The surface to be covered is a helix and a neighbouring β-strand, with adjoining loop residues, on a cation transport ATPase from Alphaproteobacteria. It offers a mixture of hydrophobic, polar and charged side chains. The sequence used here may represent a single domain of the protein.

Target: MSTTENLWRFARQTRIAHHIPGRVRLKLDGQAEGAAAEVRNFIDAASRAAGIRSINVNPLARSCVVEYDPAQIAPSAWQDIVDGTRSPHAERLLQALAGT

The binder is a nanobody of 125 residues, for which no reliable binding pose is found at the outset.

Starting design: EVQLLESGGGEVQPGGSLRLSCAASGFTFSSSTMSWYRQAPGKQREWVSTIDSAGWTAYAESVKGRFTISRDNAKNTLYLQMSSLRAEDTAVYYCAKSKTGGLTVSKDGSGIEYWGQGTLVTVKP

Computed backbone of the complex, before any changes:
């Protein structure tokens, strides 16, 4: 199972709570069990990905705010990955997070 | 009242090692998220590594595999073990405390509420 497919699976357990170009708040679905390792893997991957400026996890709220460069990451990619829509922008974002 | 006091900087040859320490006081260290940043002359401060209260760590790609962040909660001390040092690692290294206690990575430092004074690491060519 590829790293990208694992990221797709994890992303579909999140939703966008708030989004403007350059800043997105992702909230983990209340049904997402055993997600601590996946959240840590996401933060690690995002901390190295081009276009990501910051990641701030609030574990009590089960949410994460990501600040990013919208010239490098299309804002629509975030909605697509949480919806499971495999658009070119969403694939590019997840490939950047997977380190490819 | 919050203090972050770095030490351990110095001059080393390429390939050498150094261990940086940061003595913390004025807050509950064991519940904090702590980071190292560095700033080379003429460059923006950049994120190096983060450790949360549970011991989870993250590293910038440029240092992954060469640097190890760690903490000793009994001594209120943050560490950075640096190995395989290169000329591009020359910088002032800063200990930093995040605004929140969760896992946070801020490449530009905007999520940091307290900074140390810095300790200079020089890797001679």
């Amino acid at each position: 199972m590829s790293t990208t497919e694992n990221l797709w699976r994890f992303a579909r357990q999140t939703r966008i709570a708030h989004h403007i170009p350059g800043r997105v708040r992702l909230k983990l679905d209340g049904q997402a069990e055993g997600a601590a390792a996946e959240v840590r893997n996401f933060i690690d991957a995002a901390s190295r990905a081009a276009g990501i400026r910051s990641i701030n996890v609030n574990p009590l709220a089960r949410s994460c705010v990501v600040e990013y460069d919208p010239a490098q990451i299309a804002p629509s990619a975030w909605q697509d990955i949480v919806d499971g829509t495999r658009s070119p922008h969403a694939e590019r974002l997840l490939q950047a997070l997977a380190g490819t | 009242e919050v203090q972050l006091l770095e030490s351990g900087g110095g001059e080393v040859q390429p390939g050498g090692s150094l261990r940086l320490s940061c003595a913390a006081s004025g807050f509950t260290f064991s519940s904090s998220t702590m980071s190292w940043y560095r700033q080379a002359p003429g460059k923006q401060r950049e994120w190096v590594s983060t450790i949360d209260s549970a011991g989870w760590t993250a590293y910038a790609e440029s240092v992954k595999g060469r640097f190890t962040i760690s903490r000793d909660n009994a001594k209120n001390t943050l560490y950075l073990q640096m190995s395989s040092l290169r000329a591009e690692d020359t910088a002032v290294y800063y200990c930093a405390k995040s605004k929140t206690g969760g896992l946070t990575v801020s490449k530009d430092g905007s999520g940091i509420e307290y900074w140390g004074q810095g300790t200079l690491v020089t890797v001679k060519p």

None of these nanobodies has been made or assayed, and all structures and effects on binding are computed. Residues are numbered sequentially along each chain, without an antibody numbering scheme.

## Mutant 1: Y59F, L103V and S106L

Combining Y59F in CDR2 with L103V and S106L in CDR3 reduces predicted binding. Neither the starting design nor the mutant can be placed confidently on the target, so contacts cannot explain the difference. The starting design remains the running best.

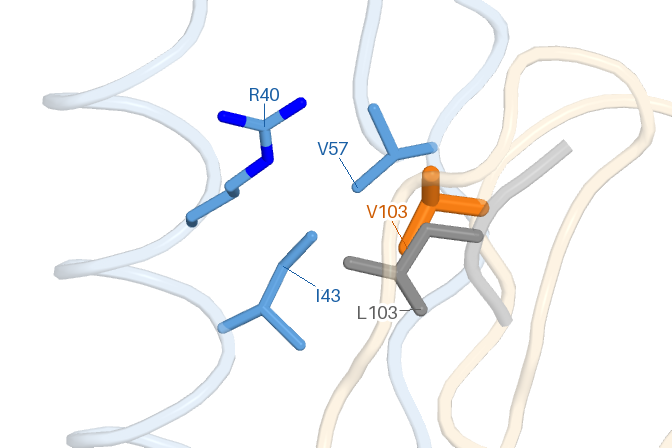
L103V near target R40, I43 and V57, with the old side chain in gray, the new one in orange and target residues in blue. Each close-up shows one of several predicted models, with close polar atoms joined by dashes; only those that persist from model to model count as bonds in the text.

## Mutant 2: T57Y

The CDR2 substitution T57Y is predicted to boost binding greatly. A defined pose emerges, in which binder Y57 lies against R40 of the target helix and hydrogen-bonds to it through the binder's backbone. Threonine has the same backbone groups, so the gain plausibly comes from the aromatic ring, a broad surface for the long arginine side chain. T57Y is carried forward.

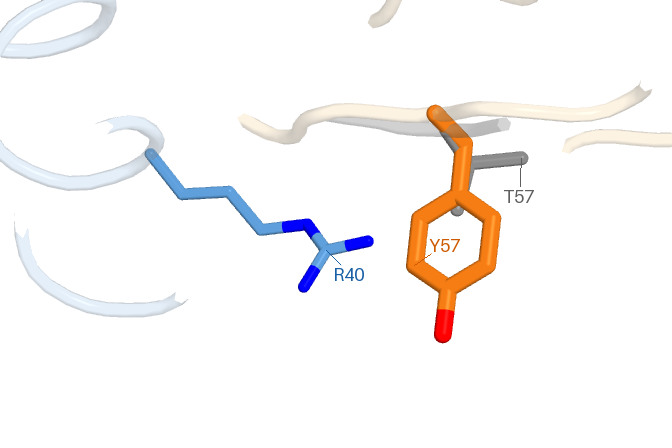
T57Y beside target R40, with the old binder laid onto the new pose.

## Mutant 3: K107Q

With K107Q in CDR3, predicted binding is much weaker. In the running best, the lysine rests against target S47, hydrogen-bonds to the backbone of A49 and pairs backbone to backbone with R53. The mutant has no dependable pose. Lysine's charge or reach may matter in this version of the loop, and it is retained.

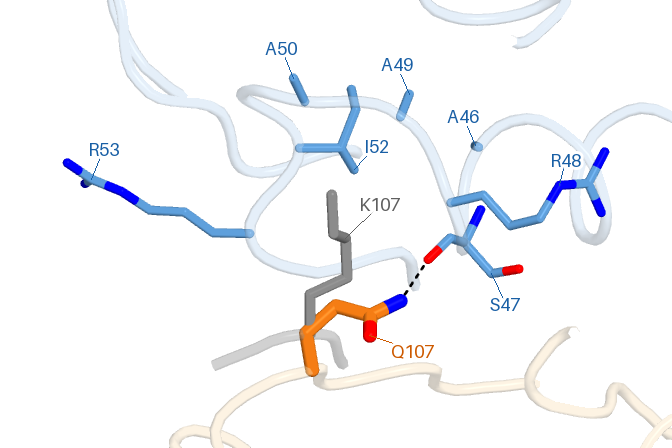
K107Q among target residues A46 to A50, I52 and R53.

## Mutant 4: A58L

A58L, in CDR2, sharply reduces predicted binding. The alanine's methyl group sits against target I43, whereas the leucine mutant cannot be placed with confidence. Although leucine is chemically suited to an isoleucine neighbour, there is probably too little room for it.

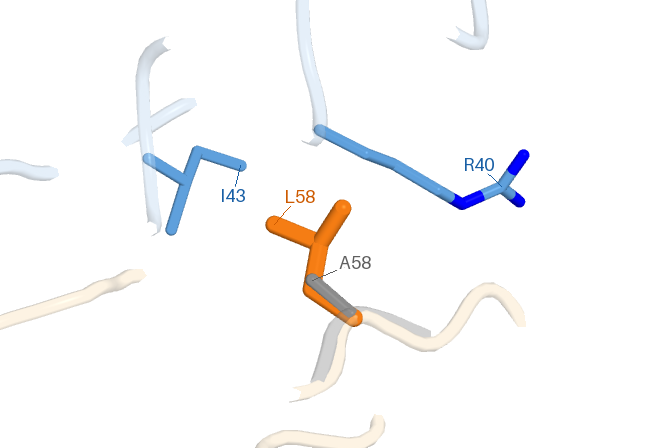
A58L near target R40 and I43, with the mutant laid onto the earlier pose.

## Mutant 5: S106E

The CDR3 substitution S106E is predicted to diminish binding severely. The serine only grazes target R53 and S54. Glutamate might seem a natural partner for that arginine, yet the pose becomes uncertain, a loss that the serine's faint contacts do not explain.

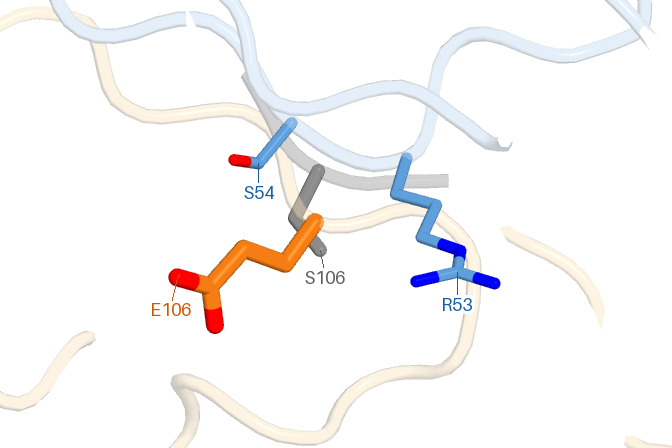
S106E beside target R53 and S54.

## Mutant 6: D52P, L103I and S106N

D52P in CDR2, together with L103I and S106N in CDR3, leaves predicted binding far weaker. Beforehand, binder D52 brushes target P59, binder L103 shares a backbone hydrogen bond with target V57, and binder S106 lightly touches the strand. No reliable pose remains. Proline could distort CDR2, but the effects of the three substitutions cannot be separated here.

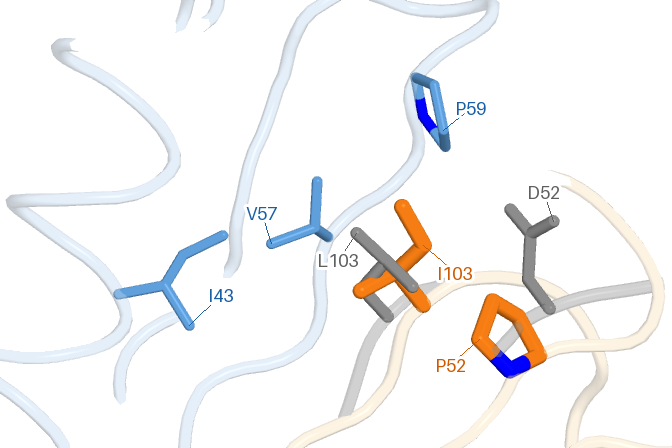
L103I and D52P with target I43, V57 and P59.

## Mutant 7: L103I

On its own, L103I improves predicted binding. Isoleucine keeps the backbone hydrogen bond to target V57 and adds packing against target I43, so one residue now engages both strand and helix. Its β-branched side chain may also favor an extended backbone. This suggests that the loss in mutant 6 involves D52P, S106N or both. The running best now carries T57Y and L103I.

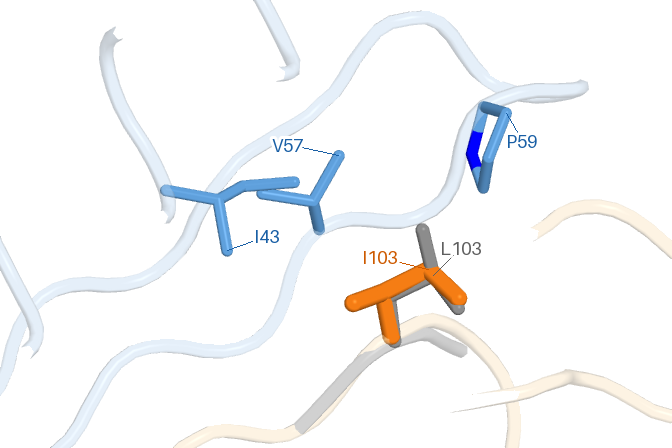
L103I with target I43, V57 and P59.

## Mutant 8: D52E, Y59F and V105F

When D52E and Y59F in CDR2 accompany V105F in CDR3, predicted binding is greatly reduced. Binder positions 52 and 59 lose their light contacts with target P59 and D44, respectively. F105 preserves the valine's packing on target S47 and I55 and its backbone bond to I55, and also reaches I43 and A46. Binder K107 gains a hydrogen bond to the backbone of target I52.

Elsewhere, however, binder W56 leaves target P59, binder A58 leaves target I43, and binder E61 loses its backbone bond to target D44. The larger ring may gain local contact at the expense of the CDR2 side of the interface, though the other substitutions could contribute.

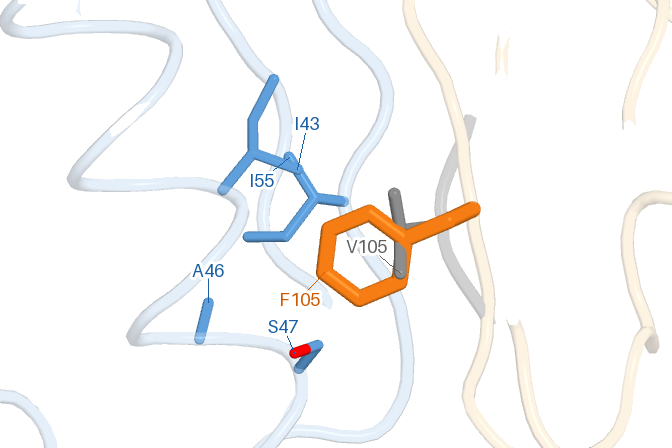
V105F with target I43, A46, S47 and I55.

## Mutant 9: Y57E

Y57E in CDR2 makes predicted binding much weaker. The tyrosine's packing and backbone bond with target R40 give way to an uncertain pose. Glutamate complements arginine in charge, but like the original threonine it lacks a ring, which supports the idea that this position needs a broad packing surface.

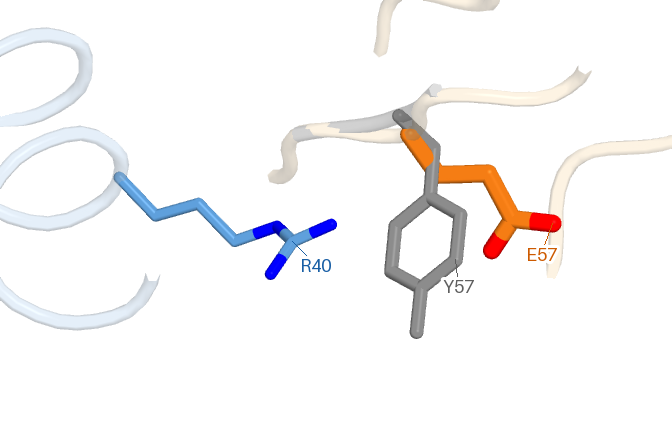
Y57E beside target R40, with the mutant laid onto the earlier pose.

## Mutant 10: Y57L, V105T and D108N

Y57L in CDR2, with V105T and D108N in CDR3, is predicted to diminish binding greatly. The original residues lie against target R40, against S47 and I55, and against R53, respectively; the mutant has no trustworthy placement. It removes a ring, puts a hydroxyl into a partly hydrophobic site and neutralizes a charge beside an arginine. Any of these could be costly.

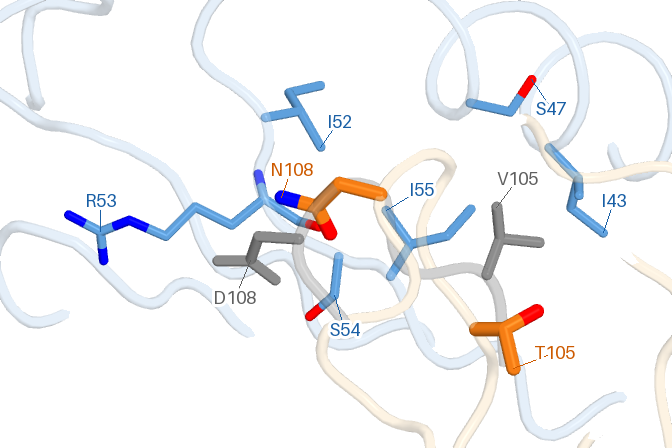
V105T and D108N near target S47, R53 and I55, with the mutant laid onto the earlier pose.

## Mutant 11: I103M, S106G and K107Q

Predicted binding is far weaker with the CDR3 substitutions I103M, S106G and K107Q.

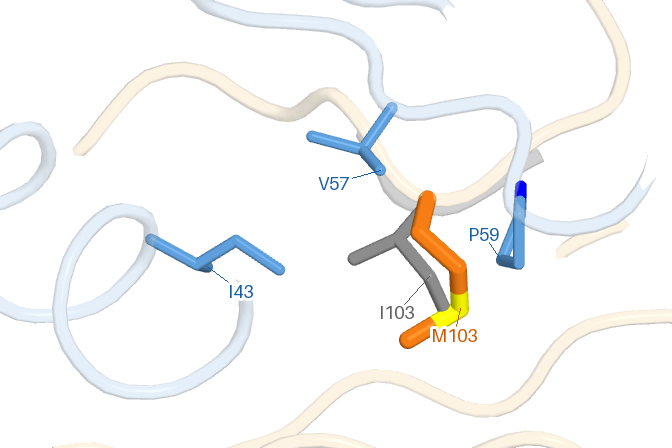
I103M near target I43, V57 and P59, with the mutant laid onto the earlier pose.

## Mutant 12: V105W

V105W in CDR3 strongly reduces predicted binding. Valine fits against target S47 and I55 while its backbone pairs with I55. With tryptophan no convincing pose is found, probably because the indole is too bulky for this junction of helix and strand.

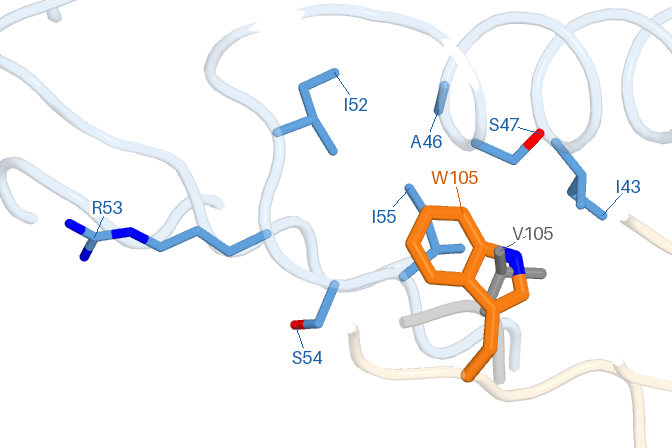
V105W with target I43, A46, S47 and I52 to I55.

## Mutant 13: V105I

With V105I, predicted binding is again much weaker. Isoleucine retains valine's β-branch and adds just one carbon, yet the contacts with target S47 and I55 can no longer be modelled reliably. The site appears to have a strict size limit.

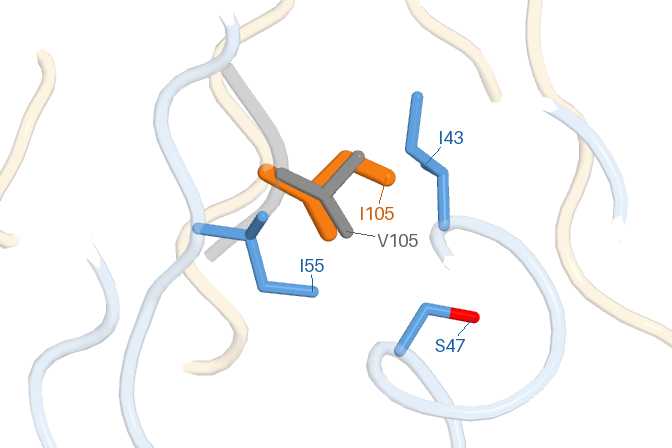
V105I with target I43, S47 and I55.

## Mutant 14: I103F

I103F in CDR3 is predicted to diminish binding sharply. Isoleucine touches target I43 and bonds to the backbone of V57, while phenylalanine leaves the pose unresolved. A rigid ring may crowd a space better suited to a compact aliphatic side chain.

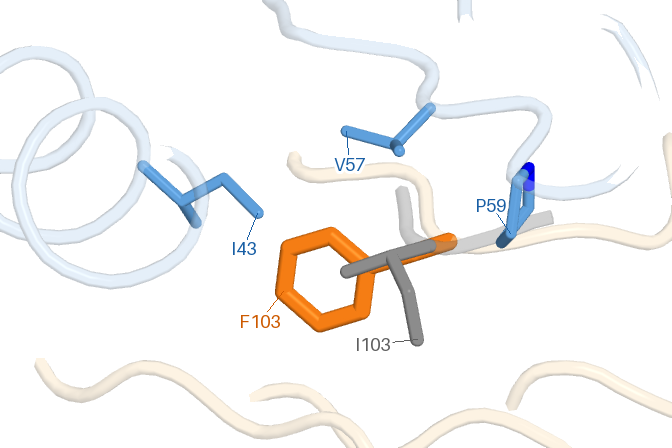
I103F with target I43, V57 and P59.

## Mutant 15: V105L

V105L in CDR3 greatly reduces predicted binding. Leucine keeps the valine's packing on target S47 and I55 and the backbone bond to I55, but the nanobody shifts. Binder I103 gains contact with target V57, and binder K107 bonds to the backbone of target S47.

In exchange, framework W47 loses target I43, binder W56 loses target P59, and binder Y57 loses its backbone bond to target R40. Binder K64 also approaches the like-charged target R48. Making room for leucine seems to unseat other parts of the interface.

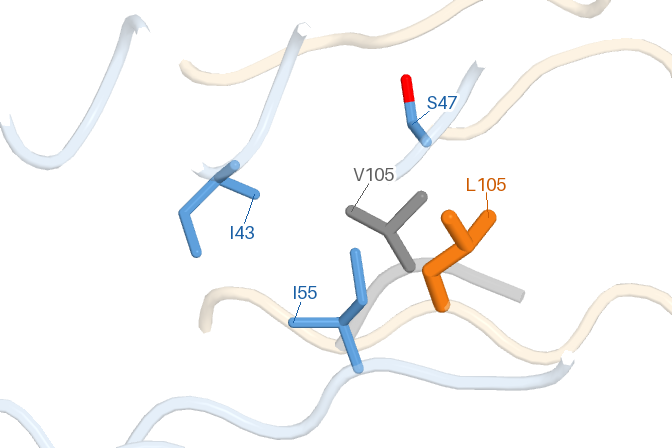
V105L with target I43, S47 and I55.

## Mutant 16: I103V, T104H and K107Q

Together, I103V, T104H and K107Q in CDR3 improve predicted binding. V103 gives up the packing on target I43 but keeps the backbone bond to V57, and H104 hydrogen-bonds to target N56 as threonine does. Q107 retains the lysine's contacts with target S47, A49 and R53, adding packing on R48 and hydrogen bonds to the backbones of A46 and I52.

An amide can both donate and accept hydrogen bonds, which may suit the exposed backbone where the helix ends. However, mutants 3 and 11 also contain K107Q and fare much worse, so the gain can be assigned only to the combination. All three substitutions are kept.

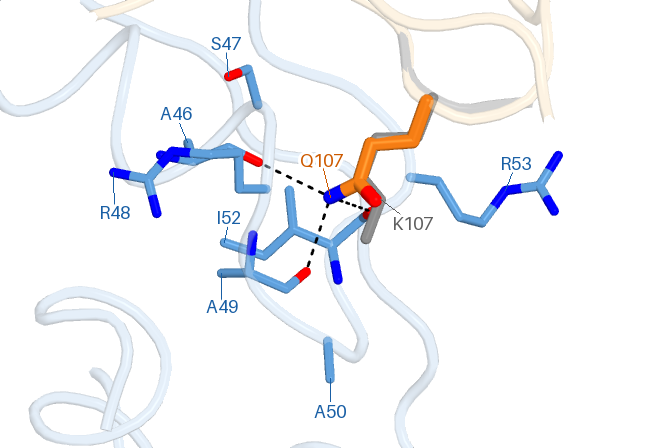
K107Q among target residues A46 to A50, I52 and R53.

## What the target wants

Mutant 16 is the best design overall, with predicted binding far stronger than at the start and a confidently modelled interface. It differs from the starting design by T57Y, L103V, T104H and K107Q.

Final design: EVQLLESGGGEVQPGGSLRLSCAASGFTFSSSTMSWYRQAPGKQREWVSTIDSAGWYAYAESVKGRFTISRDNAKNTLYLQMSSLRAEDTAVYYCAKSKTGGVHVSQDGSGIEYWGQGTLVTVKP

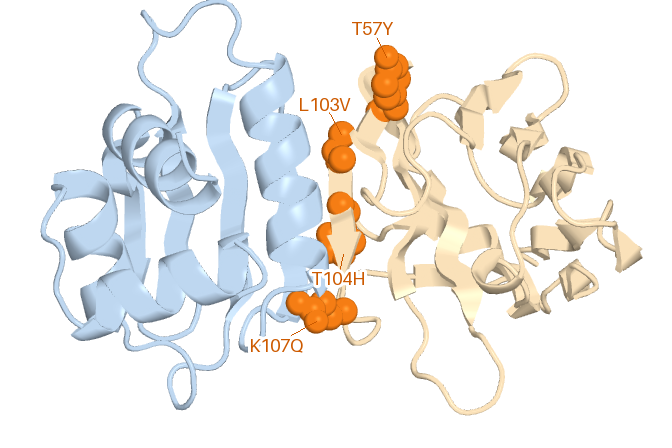
The final complex, with the target in pale blue, the binder in pale orange and side chains that differ from the start as orange spheres.

Along the target helix, the predictions favor aromatic packing around a small residue. Binder Y57 covers target R40, binder W56 lies against target V39, R40, I43 and nearby P59, and framework W47 meets target I43 and S47. Binder position 58, also facing I43, does better as alanine than as leucine.

Along the strand, they favor backbone pairing of binder positions 103, 105 and 107 with target V57, I55 and R53. Position 103 suits a compact β-branched side chain, and position 105 prefers valine to every replacement tried. Polar residues complete the interface: binder T100, H104 and the backbone of G101 bond to target N56, and binder D108 forms a salt bridge with target R53. Position 107 suits a hydrogen-bond donor at the end of the helix, with glutamine favored only in the company of V103 and H104.

The predictions argue against extra bulk at binder positions 58, 103 and 105, and against glutamate at 57 or 106 despite the nearby target arginines.